Q: The target is a YecA family protein from Aestuariivirga.

Target sequence: MSDQLLAQLPWFRSYIESGRAPAWTMGPSDLHGFLTALAMAGPVPDGHWTSWVWSGEVPEFASGDEEQNVLDELLALEDQVRRGLGSFRPLSVTTLPHAGGGWYFVADWAEGFLQAIEANPQPWQVALDEAETSLSVVLGTCYNNHDDDNQGYVGLEALDEINYHIRQLHKVMRNAAGQAIARAA

Starting binder: MSRFERIRDRARSFAETNGVDPDAFVADVEARLRASPDDGLSDPEFFGVALRVMIDVLFEHLDRR

Computed backbone of the complex, before any changes:
Amino acid sequence: MSDQLLAQLPWFRSYIESGRAPAWTMGPSDLHGFLTALAMAGPVPDGHWTSWVWSGEVPEFASGDEEQNVLDELLALEDQVRRGLGSFRPLSVTTLPHAGGGWYFVADWAEGFLQAIEANPQPWQVALDEAETSLSVVLGTCYNNHDDDNQGYVGLEALDEINYHIRQLHKVMRNAAGQAIARAA
Amino acid sequence: MSRFERIRDRARSFAETNGVDPDAFVADVEARLRASPDDGLSDPEFFGVALRVMIDVLFEHLDRR
Repeated sequence: MSDQLLAQLPWFRSYIESGRAPAWTMGPSDLHGFLTALAMAGPVPDGHWTSWVWSGEVPEFASGDEEQNVLDELLALEDQVRRGLGSFRPLSVTTLPHAGGGWYFVADWAEGFLQAIEANPQPWQVALDEAETSLSVVLGTCYNNHDDDNQGYVGLEALDEINYHIRQLHKVMRNAAGQAIARAA
Repeated sequence: MSRFERIRDRARSFAETNGVDPDAFVADVEARLRASPDDGLSDPEFFGVALRVMIDVLFEHLDRR
């Protein structure tokens, strides 16, 4: 699954592999989680979400062509994620099987999701009021498993539960945005 | 690392990202969490409570500016 996402981002993959990218650049799972939360909440206050991809560092590109193509891919991915929120499986997570199989690593995705909340927390007040359980389930892997061997991994049933709760969060956030637009009009 | 230490680290990040005093913010978050009952909460349930506290305290601090 993570290889499929990077296959859609050849310039971003090449940039990361070049060693020119900032050290704390988001991986594909962090990026997808971040963009999922961003799609639910709307743009960050300053309108320049790509700075979070680089953890606030200034990216150095080998050329203007590399810069333009990398940023165009990130913007296209944002649009793809936004359009995909209405699907049966709105989440694509990086799945690295634990030894023995049956476990999926989701902690990077959840960390990216949380960073989007941190960047723009105001829209998420409605989720705390109306979908707190869903928000806790979606983010729980950030704080699960620190006292056991399953650090950041979930089984398939838990992954299905996370997808269900992403859909519930989307419904709540969408309804809140629609009400805000109606009042402003 | 304890659940409180993880929350402290996250709260500092929230404060820095949103331009409020990190020391004051973390202190307020910790005080409110210690006043809240946490008996029998799993780590994810405790994080949910902590996230609500962090967002509530954040808007209180932003309103002071």

A: All structures and outcomes here are predictions from models, and none has been checked by experiment.

Q: What happens when the first candidate changes the binder's serine 13 to aspartate?

A: It is predicted to bind more weakly. Ser13, in the binder's first helix, hydrogen bonds to the target's Glu118, whereas aspartate hardly reaches that residue. Two negative side chains probably make poor neighbours. The starting design remains the template, the best design so far, on which each candidate is built.

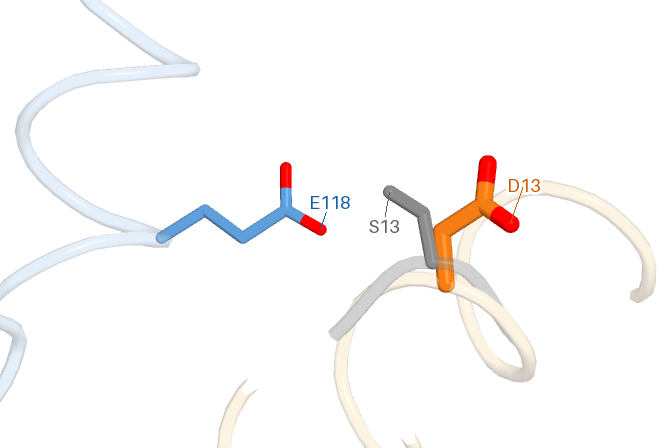
Serine 13 to aspartate beside the target's Glu118, with the old side chain gray, the new one orange and target residues blue. In every panel, a dashed line is a polar contact in that particular model; the description keeps to bonds found in a majority of the models.

Q: What about arginine 6 to aspartate together with arginine 52 to glutamate?

A: Predicted binding is far weaker, and no reliable complex emerges. In the template, Arg6 lies against the target's Tyr143 and His146, while Arg52, in the third helix, forms salt bridges with the target's Asp129 and Glu132. A glutamate facing those acids may be repelled, but either charge reversal could be responsible.

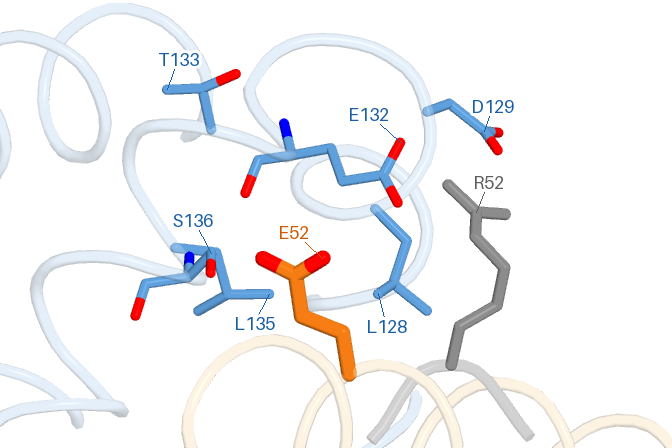
Arginine 52 to glutamate, with target residues including Leu128, Asp129 and Glu132.

Q: And phenylalanine 14 to tyrosine with phenylalanine 59 to tyrosine?

A: This pair is expected to bind much more weakly, with no dependable placement on the target. Phe14 rests on the target's Leu114 and Glu118, and Phe59 on its Pro121, Gln122 and Gln125. Each tyrosine adds a hydroxyl that needs room and a polar partner, though the pairing hides which one causes trouble.

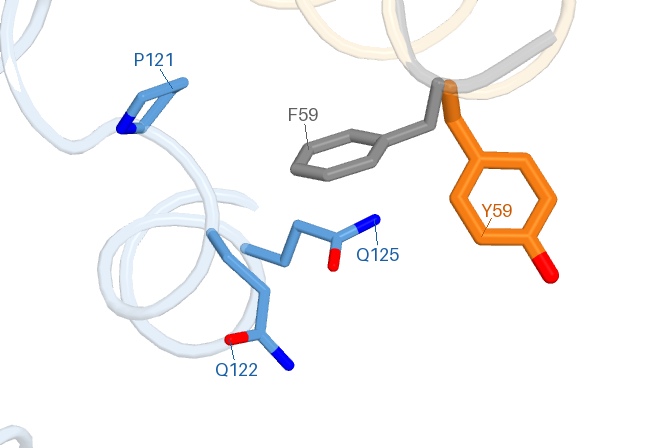
Phenylalanine 59 to tyrosine, overlaid on the template's pose near the target's Pro121, Gln122 and Gln125.

Q: How does phenylalanine 59 to lysine fare on its own?

A: The model predicts far weaker binding and cannot place the binder with confidence. A flexible, charged chain replaces the flat ring covering the target's Pro121 and nearby glutamines, which suggests that this patch favors an aromatic face.

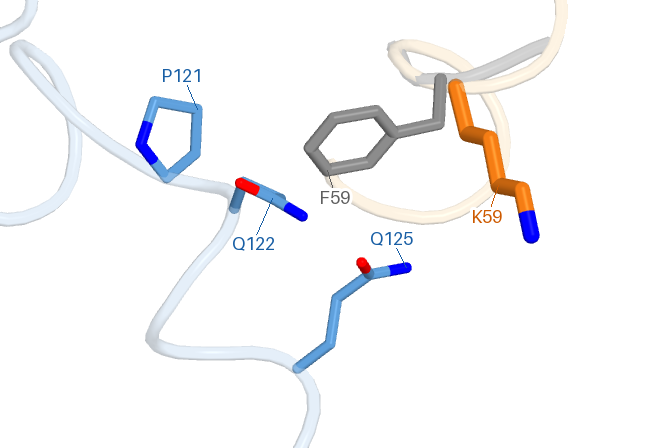
Lysine in place of phenylalanine 59, superimposed on the template's pose by the target's Pro121, Gln122 and Gln125.

Q: What does threonine 17 to leucine do?

A: It too is predicted to bind much more weakly, leaving the pose uncertain. Thr17 touches the target's Trp52 and hydrogen bonds to its Glu118. Leucine has no hydroxyl to offer and may be too bulky for the space.

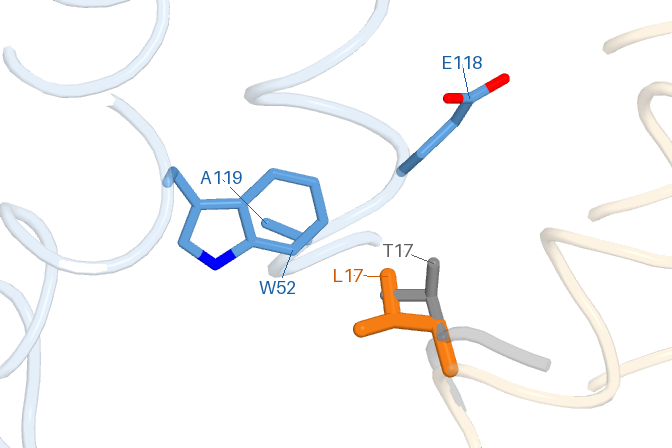
Threonine 17 to leucine near the target's Trp52, Glu118 and Ala119.

Q: Suppose the changes are arginine 10 to glutamate and phenylalanine 14 to leucine?

A: Much weaker binding is predicted, without a trustworthy pose. Arg10 pairs with the target's Glu111 and Glu118, so glutamate would put a negative charge between acids. Leucine also offers less surface than Phe14 to the target's Leu114. Both could contribute.

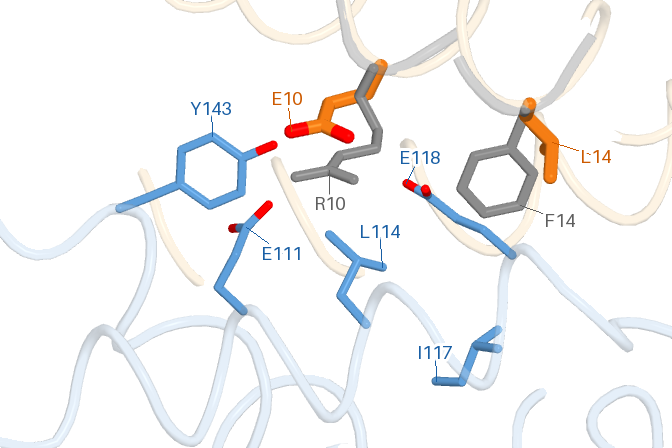
Arginine 10 to glutamate and phenylalanine 14 to leucine, with the target's Glu111, Leu114 and Glu118.

Q: What about proline 44 to alanine?

A: Predicted binding is about the same. Pro44, early in the third helix, touches the target's Asn144, and alanine touches its Gly140 instead. One small contact appears to substitute for another, and the template keeps proline.

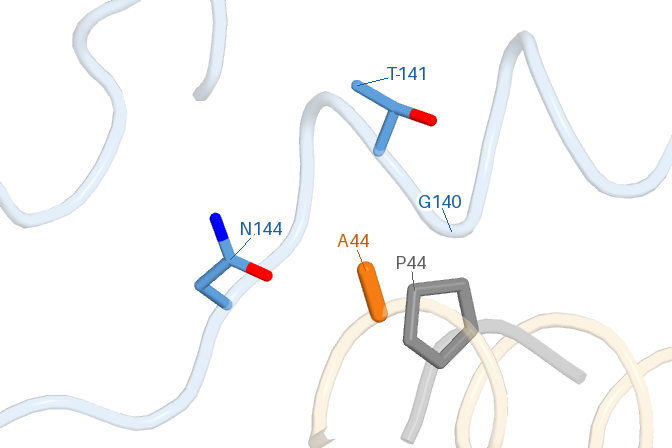
Proline 44 to alanine beside the target's Gly140, Thr141 and Asn144.

Q: And arginine 6 to serine with phenylalanine 59 to arginine?

A: This candidate is predicted to bind far more weakly and has no convincing pose. Serine is probably too short to reach the target's Tyr143 and His146. Arginine replaces the ring over the target's Pro121 with a charged chain, as lysine does, although its effect is not isolated here.

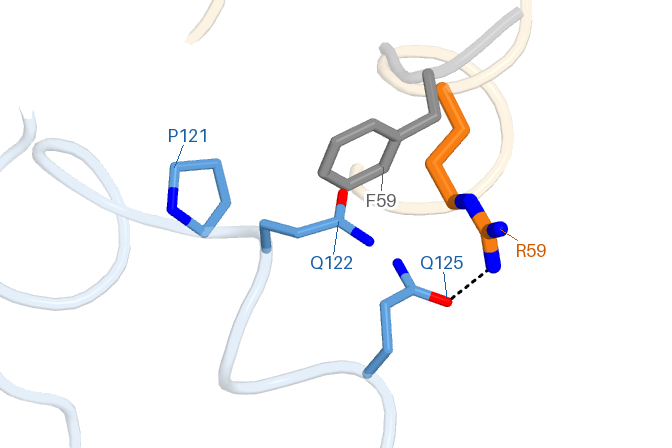
Phenylalanine 59 to arginine near the target's Pro121, Gln122 and Gln125.

Q: How about arginine 6 to histidine with leucine 51 to glutamine?

A: The pair is predicted to bind more tightly and becomes the template. Leu51 touches the target's Leu135, whereas Gln51 lies against its Leu114, Leu139 and Tyr143, hydrogen bonding to the Leu139 backbone and to Tyr143. Glutamine seems to suit a nonpolar patch with polar groups within reach. His6 still touches the target's His146 but gives up arginine's hydrogen bond to it and the contact with Tyr143. Elsewhere, the binder's Ile55 gains the target's Ile117, and Arg10 loses its salt bridge to Glu118. Neither change can be credited alone.

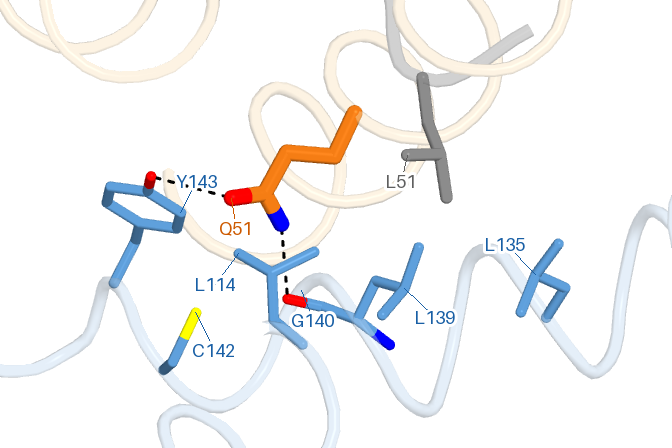
Leucine 51 to glutamine among the target's Leu114, Leu135, Leu139 and Tyr143.

Q: What follows from arginine 10 to threonine with phenylalanine 47 to methionine?

A: Binding is expected to be far weaker, and the complex is no longer reliably modelled. In this template, Arg10 pairs with the target's Glu111 and hydrogen bonds to its Tyr143, on which Phe47 also rests. Threonine lacks the charge and reach, and methionine lacks the ring, so either loss could matter.

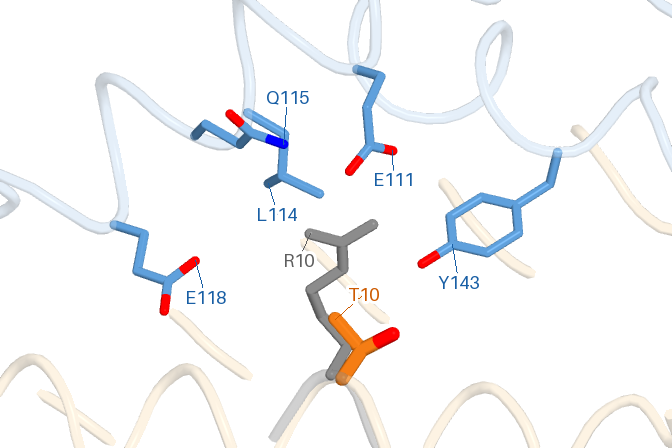
Arginine 10 to threonine, overlaid on the template's pose with the target's Glu111, Leu114 and Tyr143.

Q: What about arginine 52 to leucine?

A: Tighter binding is predicted, and the change is carried forward. Arg52 has a salt bridge to the target's Glu132 and a hydrogen bond to its Ser136. Leucine gives up both, but fits against Leu128, Glu132, Leu135 and Ser136 of the target. Covering those leucines is apparently worth more than a salt bridge, for which water competes.

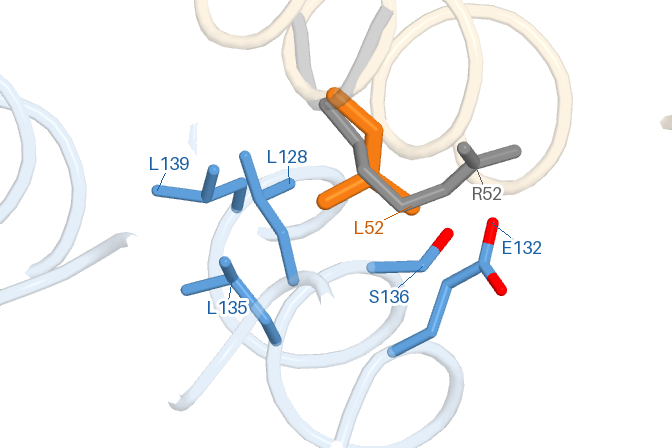
Arginine 52 to leucine beside the target's Leu128, Glu132, Leu135 and Ser136.

Q: And asparagine 18 to tyrosine?

A: It is predicted to bind much more weakly, with no credible pose. Asn18 hydrogen bonds to the backbone of the target's Glu118 and nestles against its Pro121. A large ring probably cannot reproduce that close approach.

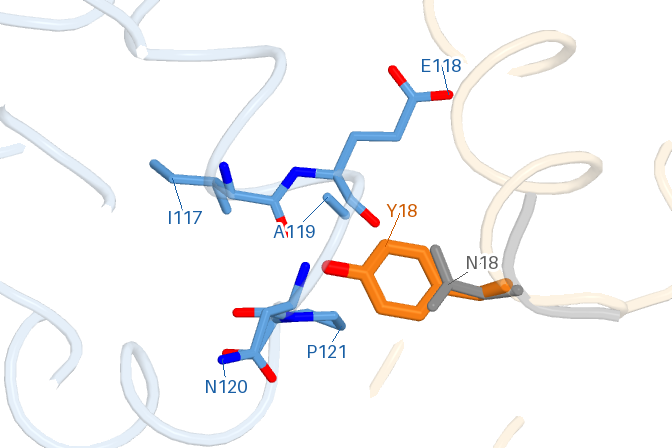
Asparagine 18 to tyrosine, superimposed on the template's pose near the target's Glu118 and Pro121.

Q: What do isoleucine 55 to leucine and leucine 58 to methionine do together?

A: They are predicted to tighten binding, and both join the template. Leu55 keeps the contact with the target's Ile117 but loses its Leu128, and Met58 only grazes the Pro121 that Leu58 rests on. In the first helix, Arg10 regains its salt bridge to the target's Glu118 and Phe14 trades Leu114 for Pro121, while Ser13 and Thr17 lose their hydrogen bonds to Glu118. The binder may settle differently, but the contacts do not clearly explain the gain.

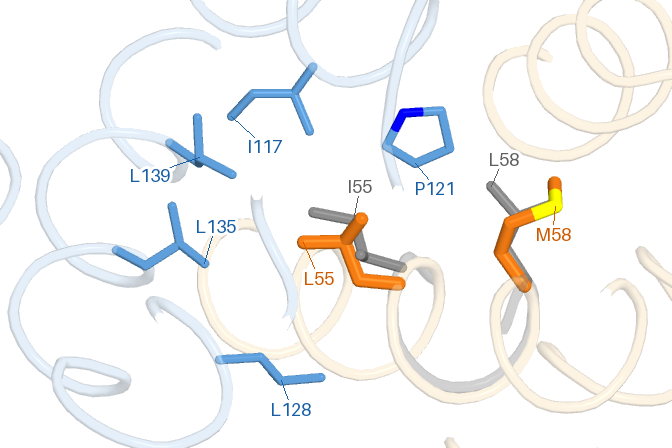
Isoleucine 55 to leucine and leucine 58 to methionine, with the target's Ile117, Pro121 and Leu128.

Q: How does proline 44 to valine compare?

A: It makes little difference to predicted binding, so proline stays. Pro44 now just brushes the target's Gly140, Tyr143 and Asn144, while valine sits against Gly140. As with alanine, this position seems to contribute little.

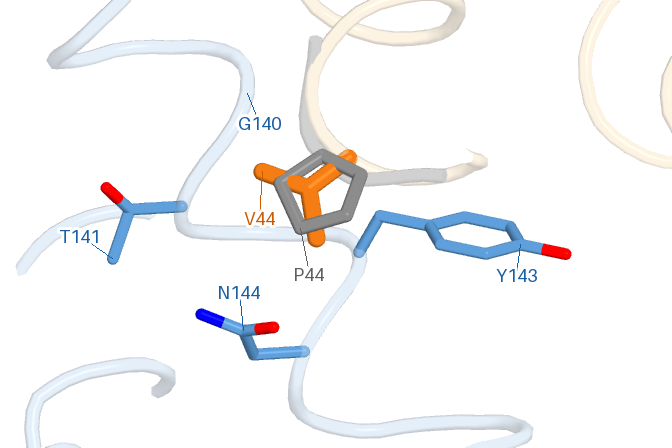
Proline 44 to valine near the target's Gly140, Tyr143 and Asn144.

Q: What about phenylalanine 47 to alanine with leucine 52 to arginine?

A: This candidate is expected to bind far more weakly. Ala47 still touches the target's Tyr143, though with only a methyl group. Arg52 restores the salt bridge to the target's Glu132 but loses leucine's contacts with Leu135 and Ser136. That reverses an earlier favorable change, and the missing ring may add to the cost.

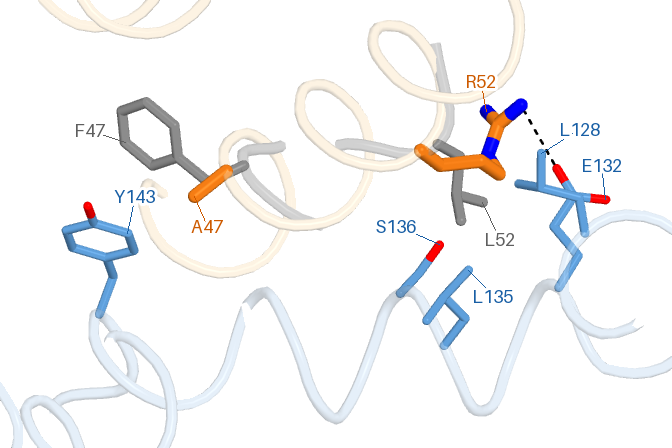
Leucine 52 to arginine and phenylalanine 47 to alanine, with the target's Glu132, Leu135, Ser136 and Tyr143.

Q: And leucine 52 to serine?

A: The prediction is weaker binding. Serine hydrogen bonds to the target's Ser136 but gives up leucine's packing, and the binder's Asp43 also loses its hold on the target's Tyr143. As with arginine, a polar bond seems a poor exchange for nonpolar cover here. Leucine stays.

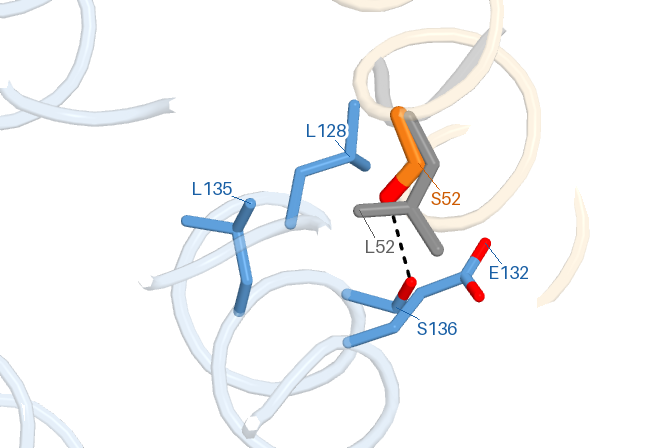
Leucine 52 to serine beside the target's Leu128, Glu132, Leu135 and Ser136.

Q: What happens with histidine 6 to phenylalanine and phenylalanine 59 to tyrosine?

A: The candidate is predicted to bind about as tightly as the template, which is retained. Phe6 rests on the target's Tyr143, which His6 only skims. Tyr59 loses the target's Gln122 but keeps its Pro121, Gln125 and Leu128, adding backbone hydrogen bonds to Pro121 and Gln125. Tyrosine can therefore fit here. That hints at Tyr14 as the problem in the earlier tyrosine pair, though the templates differ.

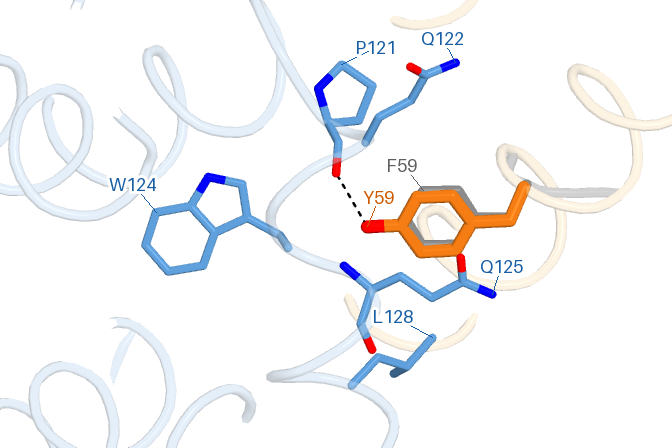
Phenylalanine 59 to tyrosine near the target's Pro121, Gln125 and Leu128.

Q: Which design is best overall?

A: It carries arginine 6 to histidine, leucine 51 to glutamine, arginine 52 to leucine, isoleucine 55 to leucine and leucine 58 to methionine. It is predicted to bind far more tightly than the starting design, with a confidently modelled interface.

Final binder: MSRFEHIRDRARSFAETNGVDPDAFVADVEARLRASPDDGLSDPEFFGVAQLVMLDVMFEHLDRR

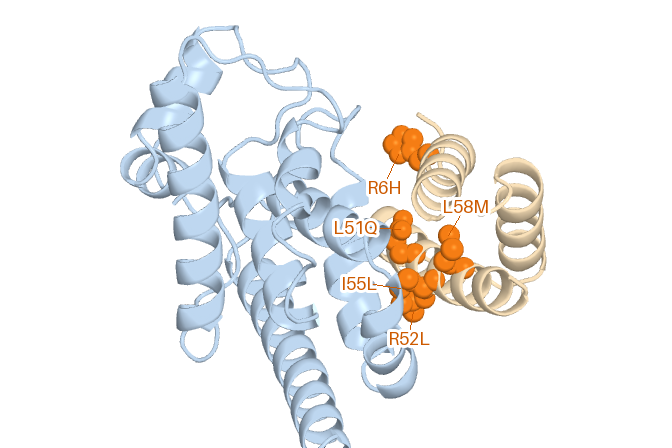
The whole final complex, with the target pale blue, the binder pale orange and side chains that differ from the start as orange spheres.

Q: What does this target want from a binder?

A: In the binder's first helix, the predictions favor arginine at 10, facing the target's Glu111 and Glu118, and phenylalanine at 14, over its Glu118 and Pro121, although both are only ever changed in pairs. They also favor compact polar residues at 17 and 18: threonine by the target's Trp52, and asparagine bonding to its Glu118 backbone.

In the third helix, they favor leucine at 52, against the target's Leu128 and Leu135, and an aromatic ring at 59, over its Pro121. The best design also sets Asp43 and Phe47 against the target's Tyr143, Gln51 against its Leu114 and Leu139, and Leu55 against its Ile117, though their separate contributions are unresolved. Position 44 tolerates alanine or valine.

The predictions argue against acidic side chains facing the target's glutamates, bulky replacements at 17 or 18, a charged chain at 59, and trading nonpolar packing at 52 for a salt bridge or hydrogen bond.